# Fitting a nanobody to an XRE family regulator

The surface this nanobody covers is a patch of helices and connecting loops, where leucines, a valine and exposed glycine backbone lie among charged side chains. It belongs to a bacterial transcriptional regulator of the XRE family.

Target sequence: MHDYDIRSKIGLRIKELRAERGVSQEEFANLIGMSRSYFGEVETGKRNVAAVNLEKIAKGLGVSLAEFFDSEFFGE

Starting nanobody: QVQLQESGGGLVQAGGSLRLSCAASGRTVSITFAGWYRQAPGKERELVATIMIEDKTLYADSVRGRFTIARDNAKNTVYLQMNSLNPEDTAVYYCNAFVRADGSYRTTKYWGQGTQVTVSS

Predicted starting complex, target first:
């Protein structure tokens, strides 16, 4: 994981947290009022997510940004 | 330590209603996501209903219109109101909740031990 770029790490973390909560990609994008294509690109690491949108995603997942980044995906 | 306690299961006739409760104990500050899952004998556990941030909800197609999930934040309790029950709803129902405890910035996922719902025809 250390060799993956930050966009990919963020996408993997989002997917992990979303999957734990049992919500599909489409359902979650609708929940937070985000374009399905934009959210899909963020989750697959194809888009450099804007900080405001990352905060919206974390809020929708029910985690603070501190908890969002508290993962081995971002360690070392 | 946080624990989830389910209650409200039992035996009911088809067409009847039950209300399940899932109460979080301990140093709970908030429940951010919660859901009800069910598992019938020989089947995989399936999601029934989820309550999310700002009380937004999702339901499985098989229960939409019959079941209602709700949350009472003051009591740290999640409810599942089950109306118009049929025998196919017979299962063990488990609650699942993402809980933030006092003194923590983290949420932790907890599962209840399950409560049996049996619907007779």
């Amino acid at each position: 994981m250390h060799d993956y770029d930050i966009r990919s790490k963020i996408g993997l973390r989002i997917k992990e947290l979303r999957a734990e909560r049992g919500v599909s990609q489409e359902e979650f994008a609708n929940l937070i009022g985000m374009s399905r294509s934009y959210f899909g690109e963020v989750e697959t690491g194809k888009r450099n997510v804007a900080a405001v949108n990352l905060e919206k995603i974390a809020k929708g997942l029910g985690v603070s940004l501190a908890e969002f980044f508290d993962s081995e995906f971002f360690g070392e | 330590q946080v624990q989830l306690q389910e209650s409200g299961g039992g035996l009911v006739q088809a067409g009847g209603s039950l209300r399940l409760s899932c109460a979080a104990s301990g140093r709970t500050v908030s429940i951010t996501f919660a859901g009800w899952y069910r598992q019938a004998p020989g089947k995989e556990r399936e999601l029934v209903a989820t309550i999310m941030i700002e009380d937004k909800t999702l339901y499985a197609d098989s229960v939409r219109g019959r079941f209602t999930i709700a949350r009472d934040n003051a009591k740290n309790t999640v409810y599942l109101q089950m109306n118009s029950l049929n025998p196919e709803d017979t299962a063990v129902y488990y609650c699942n909740a993402f809980v933030r405890a006092d003194g923590s910035y983290r949420t932790t996922k907890y599962w209840g031990q399950g409560t049996q719902v049996t619907v007779s025809s």

Each mutant is built on the best design so far, called the template, and compared with it. Mutations are always in the nanobody, whose binding loops are CDR1, CDR2 and CDR3. All structures and binding changes here are computed predictions, not experimental observations.

(1) Val29 in CDR1 has no steady target contact, while Ile53 in CDR2 rests on the target's Gly62. What is the expected affinity change for V29I with I53Y? Prediction: an increase, making this the template. Tyr53 lies against the target's Lys59, and the binder's Thr32 gains a hydrogen bond to the Gly62 backbone. Ile29 stays out of contact, so the tyrosine is the likelier contributor, though neither mutation is tested alone.

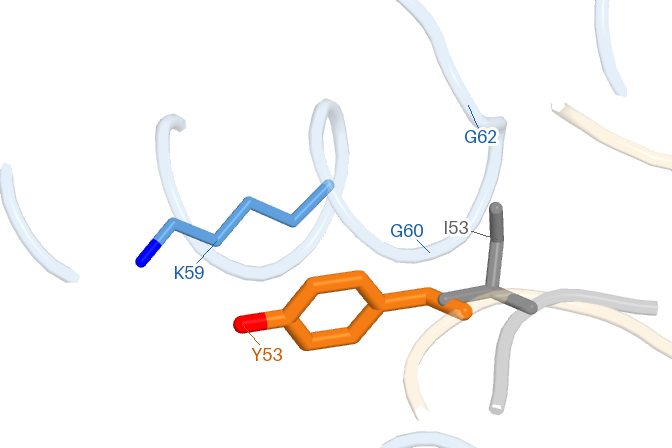
I53Y beside target Lys59, Gly60 and Gly62, with the old side chain gray, the new one orange and target residues blue. In every panel, a dashed line is a polar contact in that particular model; some don't hold up in repeat predictions, and the text doesn't count them.

(2) Phe33 in CDR1 touches the target's Arg21, and Arg106 in CDR3 forms a salt bridge with its Asp70. Does the F33Y, R106Y mutant outperform the template at binding? Prediction: no, it underperforms badly. No reliable bound arrangement emerges, so there are no contacts to show which mutation is responsible.

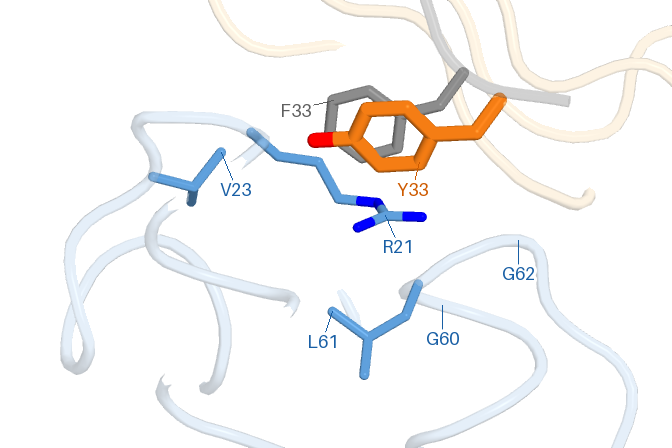
F33Y among target Arg21, Val23, Gly60, Leu61 and Gly62.

(3) Lys56 in CDR2 grazes the target's Leu31, and Arg106 pairs with its Asp70. Is K56N with R106Y an upgrade for binding? Prediction: no, it's a downgrade. Asn56 hydrogen-bonds to the Leu31 backbone and Tyr106 to Asp70. However, the binder's Tyr105 loses Asp70 and Tyr53 leaves target Lys59, which may outweigh those gains.

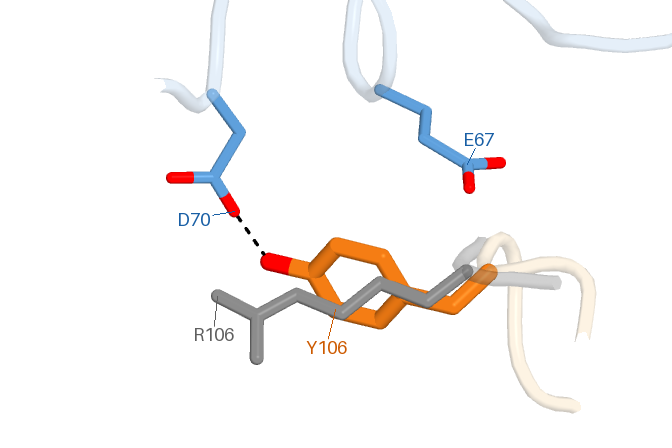
R106Y beside target Glu67 and Asp70.

(4) Met52 in CDR2 sits against the target's Leu31 and Gly60. How should affinity change when M52I accompanies K56N and R106Y? Prediction: it increases, and all three enter the template. Ile52 keeps methionine's partners, Asn56 and Tyr106 form their hydrogen bonds again, and Tyr105 bonds to the backbone of target Ala66 and Glu67. Only M52I separates this mutant from the previous one, suggesting that a less flexible, branched side chain seats the loop better.

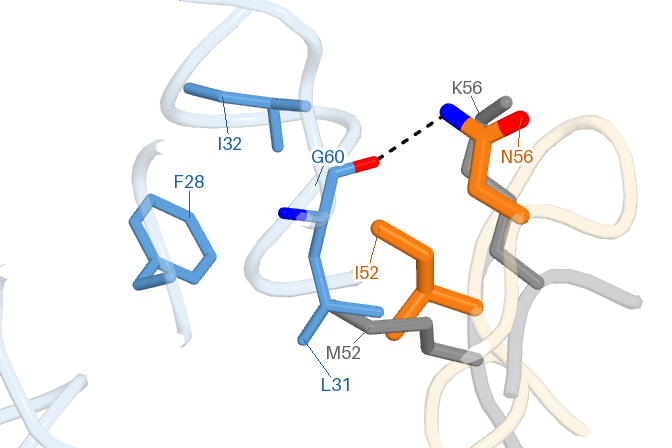
M52I and K56N near target Phe28, Leu31, Ile32 and Gly60.

(5) Ile52 touches target Leu31 and Gly60, Tyr53 meets target Lys59, and Lys109 in CDR3 bonds to the target's Glu20 backbone. Does the I52F, Y53D, K109Q mutant bind better than the template? Prediction: no, far worse. Its placement is uncertain. Crowding at position 52 or losing the ring at 53 could contribute.

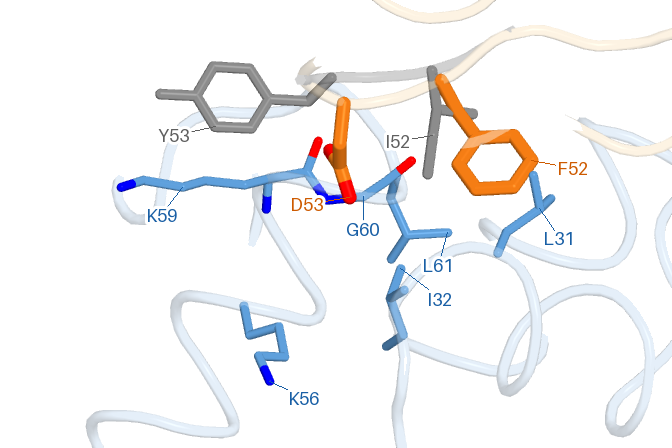
I52F and Y53D overlaid on the template's pose, near target Leu31, Ile32, Lys59 and Gly60.

(6) Thr32 in CDR1 bonds to target Gly62, Ile52 contacts target Leu31 and Gly60, and Phe98 in CDR3 lies on target Glu20 and Arg21. Is combining T32S, I52R and F98Y a binding upgrade? Prediction: no, a large downgrade, without a dependable pose. Putting charged arginine into a nonpolar contact is one plausible cause.

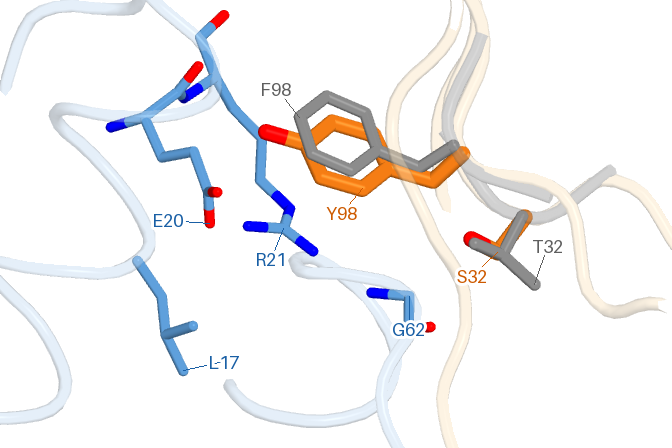
F98Y and T32S overlaid on the template's pose, near target Leu17, Glu20, Arg21 and Gly62.

(7) Leu58 in CDR2 rests against the target's Glu27 and Leu31, while Phe98 covers its Glu20 and Arg21. What should L58N with F98V do to affinity? Prediction: cause a large decrease. Asn58 keeps only Leu31, Val98 merely brushes the target, and Tyr105 loses target Glu67. Both mutations remove nonpolar surface, which probably loosens the fit.

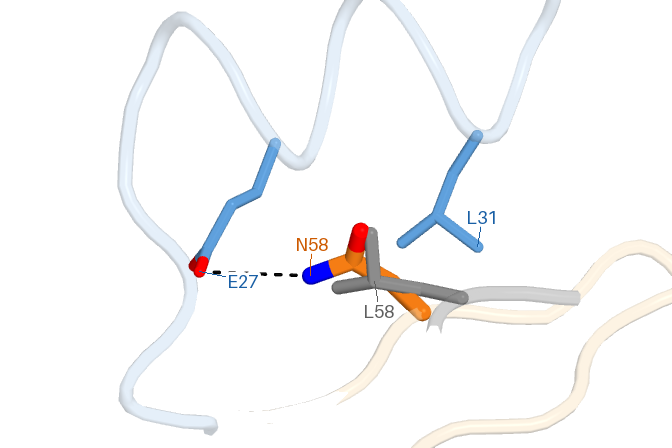
L58N beside target Glu27 and Leu31.

(8) Phe33 nestles among target Arg21, Val23 and Leu61, and Tyr105 in CDR3 holds target Ala66 and Glu67. Does F33L with Y105R outperform the template at binding? Prediction: no, it falls far short. The complex has no trustworthy geometry, perhaps because two broad aromatic contacts disappear together.

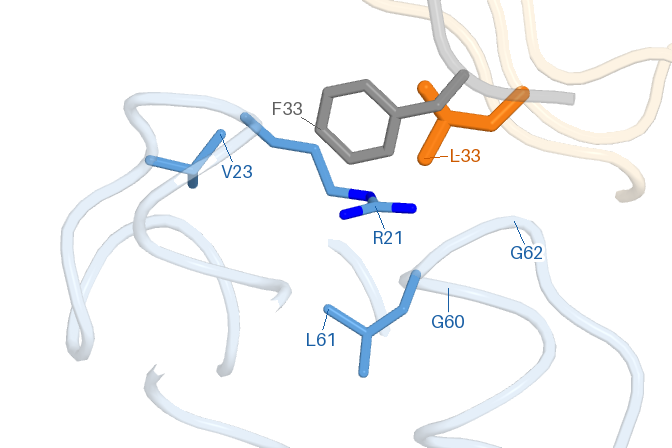
F33L among target Arg21, Val23, Gly60, Leu61 and Gly62.

(9) Phe33 contacts the target's Arg21, Val23 and Leu61, and Leu58 its Glu27 and Leu31. Is F33W with L58I an upgrade for binding? Prediction: no, it's a downgrade. Trp33 adds target Phe28, Leu31 and Gly60, and Ile58 adds Val23, but Tyr105 loses its bonds to target Ala66 and Glu67. Extra packing in one place may disturb another.

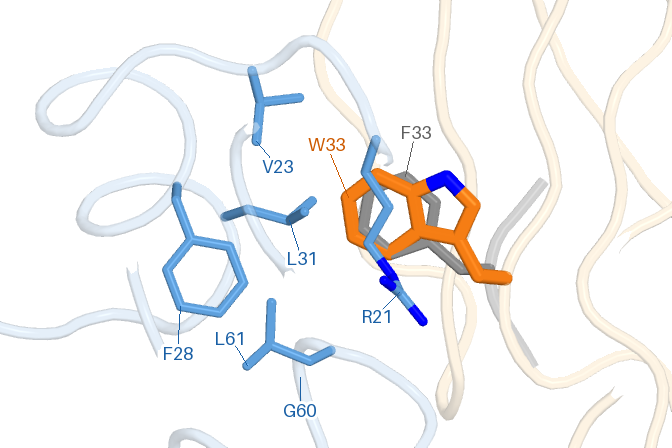
F33W among target Arg21, Val23, Phe28, Leu31, Gly60 and Leu61.

(10) Tyr53 leans on the target's Lys59. What is the expected affinity change for Y53D alone? Prediction: a large decrease, with no settled pose. Aspartate might seem a natural partner for lysine, but this position appears to prefer nonpolar bulk to a short, charged group. This mutation could also account for mutant 5.

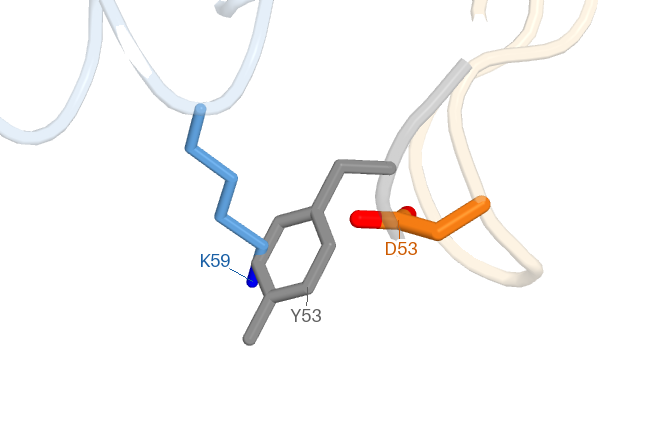
Y53D beside target Lys59.

(11) Tyr53 touches the target's Lys59, Tyr105 holds its Ala66 and Glu67, and Thr107 in CDR3 hydrogen-bonds to Glu67 too. Does the Y53E, Y105R, T107R mutant beat the template at binding? Prediction: no, it does far worse and cannot be placed reliably. Complementary charges apparently cannot replace the existing rings and hydrogen bonds.

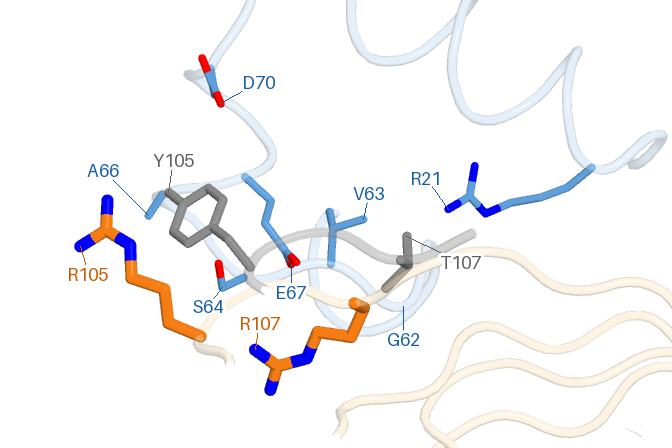
T107R and Y105R near target Ser64, Ala66, Glu67 and Asp70.

(12) Thr28 in CDR1 has no lasting target contact, while Phe33 meets target Arg21, Val23 and Leu61. Is T28D with F33Y a binding upgrade? Prediction: yes, and it becomes the template. Tyr33 keeps Arg21 and Leu61, Asp28 stays out of contact, and Lys109 gains a salt bridge to target Glu20. F33Y also appears in mutant 2, so either its surroundings matter or Asp28 helps indirectly.

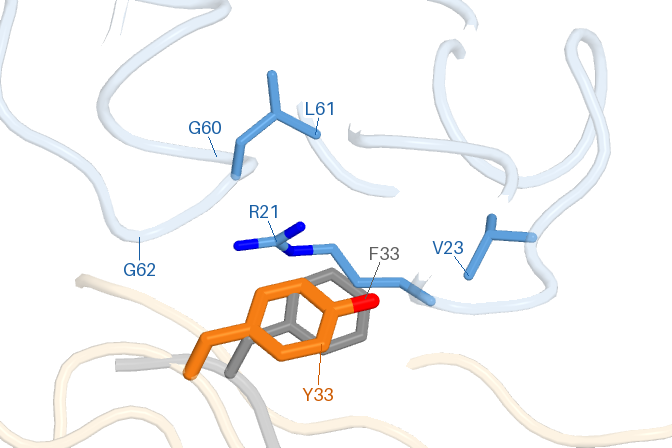
F33Y with target Arg21, Val23, Gly60, Leu61 and Gly62.

(13) Thr32 hydrogen-bonds to the target's Gly62 backbone, and Thr107 to its Glu67. How should T32L with T107K change affinity? Prediction: a steep decrease, leaving no convincing pose. Both mutations trade a compact hydroxyl-bearing side chain for a longer one, possibly disrupting close hydrogen bonds.

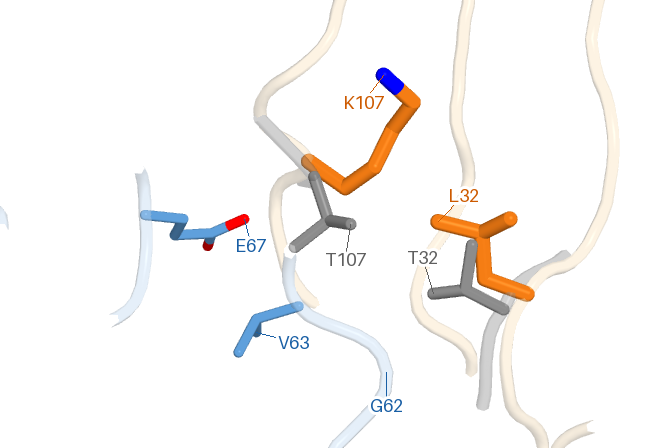
T107K and T32L overlaid on the template's pose, near target Gly62, Val63 and Glu67.

(14) Thr32 contacts the target's Gly62, Tyr53 its Lys59, and Leu58 now its Val23 and Glu27. Does the T32S, Y53S, L58M mutant outperform the template at binding? Prediction: no, it underperforms by a wide margin. Its position is unresolved. Losing the ring at 53 would fit mutant 10, though the other mutations may contribute.

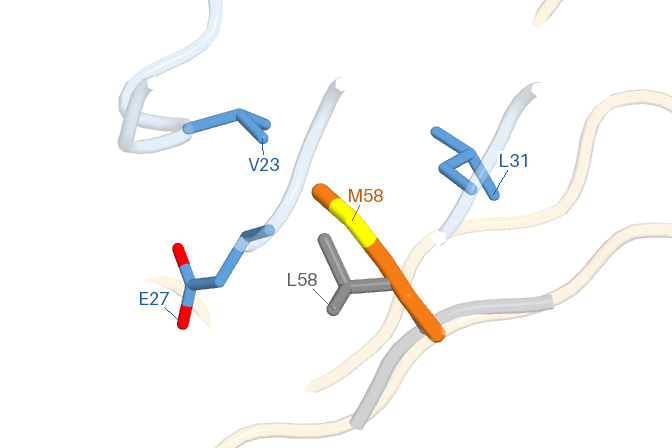
L58M overlaid on the template's pose, near target Val23, Glu27 and Leu31.

(15) Tyr33 lies against the target's Arg21 and Leu61, and Tyr53 against its Lys59. Is Y33L with Y53W an upgrade for binding? Prediction: no, a major downgrade. The nanobody docks differently, with Leu33 on target Glu16 and Glu20, and Trp53 along the target stretch from Lys15 to Val23. One or both tyrosines probably help set the original orientation.

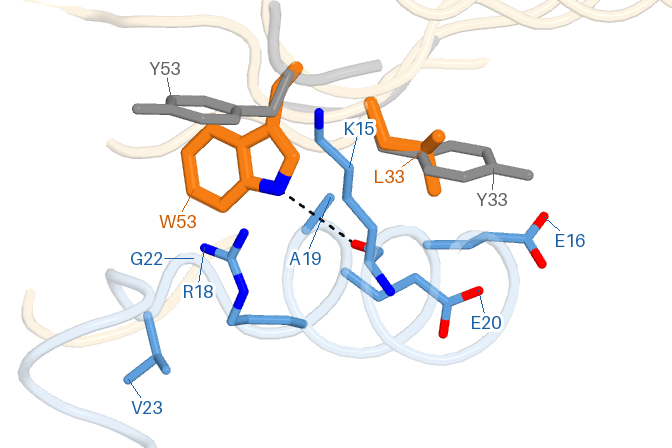
Y53W and Y33L with the template superimposed, near target Lys15, Glu16, Arg18, Glu20 and Val23.

(16) Leu58 touches the target's Val23 and Glu27. What is the expected affinity change for L58I alone? Prediction: a decrease. Ile58 keeps both partners and adds target Leu31, so the contacts do not explain the loss.

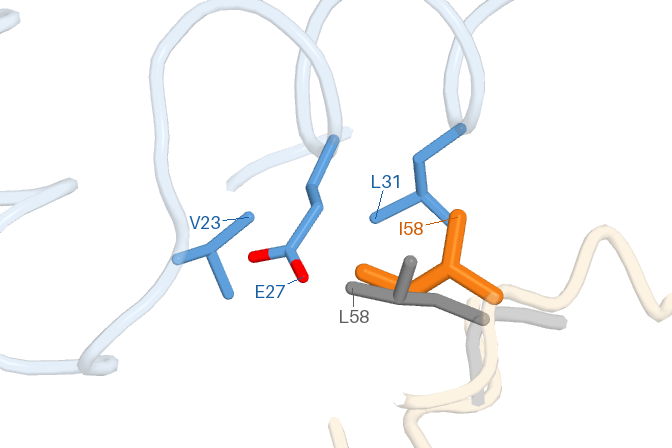
L58I beside target Val23, Glu27 and Leu31.

(17) Asp55 in CDR2 makes no persistent contact with the target. Does D55G outperform the template at binding? Prediction: yes, and it is carried forward. Gly55 also stays clear, but Glu54 replaces Tyr53 against target Lys59, Asn56 replaces Ile52 against target Leu31, and Tyr33 reaches target Gly60. Glycine may let the loop turn more comfortably, or removing a charge may help.

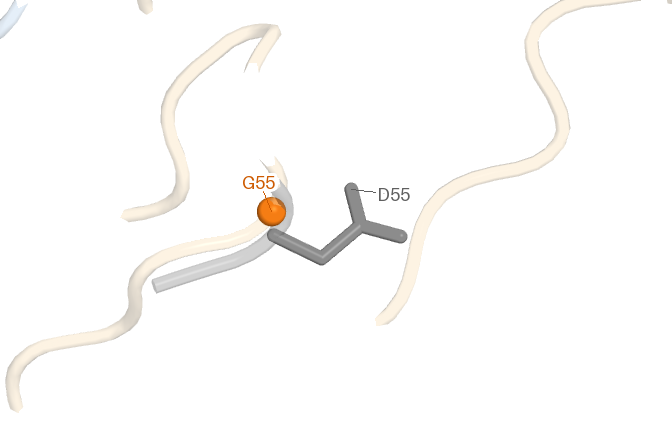
D55G, with no target residue close enough to draw.

(18) Glu54 in CDR2 meets the target's Lys59, Leu58 its Val23, Glu27 and Leu31, and Phe98 its Glu20 and Arg21. Is combining E54R, L58I and F98I a binding upgrade? Prediction: no, a severe downgrade, with no credible pose. L58I is already disfavored alone, and repulsion from Lys59 or the missing ring may add to the cost.

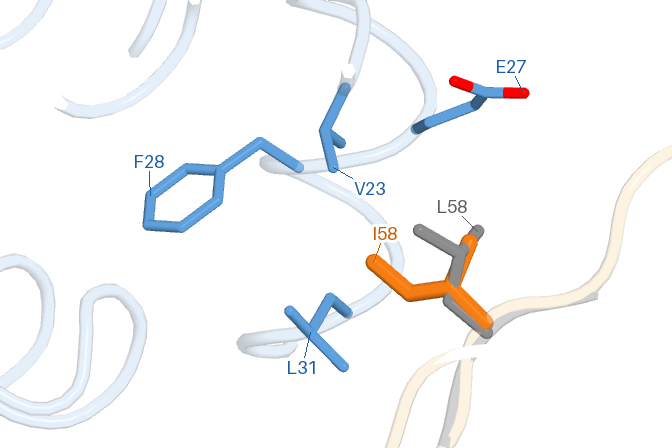
L58I overlaid on the template's pose, near target Val23, Glu27, Phe28 and Leu31.

(19) Tyr33 touches the target's Arg21, Gly60 and Leu61, Leu58 its Val23, Glu27 and Leu31, and Tyr106 its Glu67 and Asp70. What should Y33W, L58P and Y106S together do to affinity? Prediction: lower it sharply. Trp33 stays on Arg21 and Leu61, but Pro58 keeps only Leu31, Ser106 just skims Glu67, and Asn56 loses its hydrogen bond. Reduced packing and backbone strain from proline are plausible causes.

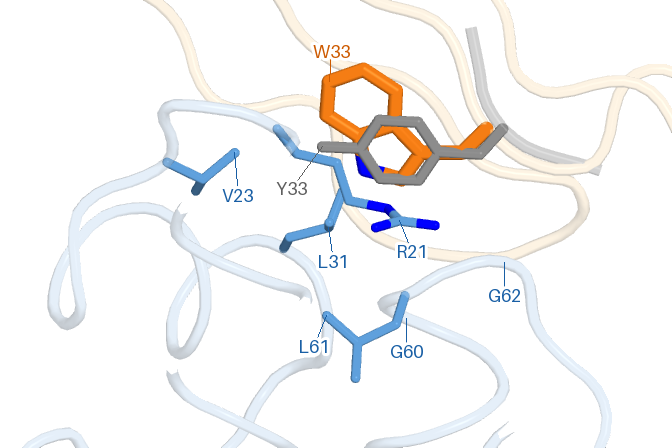
Y33W among target Arg21, Val23, Leu31, Gly60, Leu61 and Gly62.

The best design is mutant 17, carrying T28D, V29I, F33Y, M52I, I53Y, D55G, K56N and R106Y. Its interface is modelled with confidence, and it is predicted to bind far better than the starting nanobody.

Final nanobody: QVQLQESGGGLVQAGGSLRLSCAASGRDISITYAGWYRQAPGKERELVATIIYEGNTLYADSVRGRFTIARDNAKNTVYLQMNSLNPEDTAVYYCNAFVRADGSYYTTKYWGQGTQVTVSS

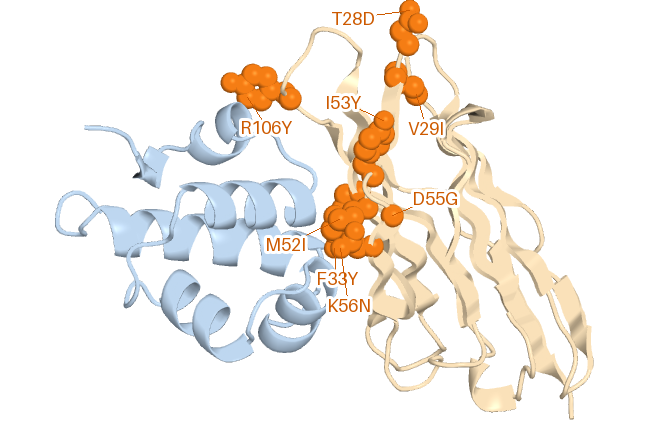
The final complex, with the target pale blue, the binder pale orange and side chains that differ from the start as orange spheres.

For this target, the predictions favor aromatic rings around its Arg21: tyrosine or phenylalanine at binder position 33, also reaching target Leu61, and phenylalanine at 98. In CDR2 they favor Ile52 against target Gly60 and Leu58 across target Val23, Glu27 and Leu31. Tyr53 and Gly55 complete that loop, though neither holds a steady target contact in the final model.

Around this packing, the favored design uses compact polar side chains, with Thr32 and Asn56 bonding to the target backbone at Gly62 and Leu31, and Thr107 to target Glu67. Tyr105 and Tyr106 cover the target's stretch from Ser64 to Asp70, and Lys109 pairs with its Glu20.

The clearest things to avoid are aspartate at binder position 53 and isoleucine at 58, each predicted to weaken binding on its own. Removing the rings at 33, 98 or 105 is also disfavored, although that evidence comes only from combined mutations. Neither an opposite charge nor an extra contact is enough to ensure better predicted binding.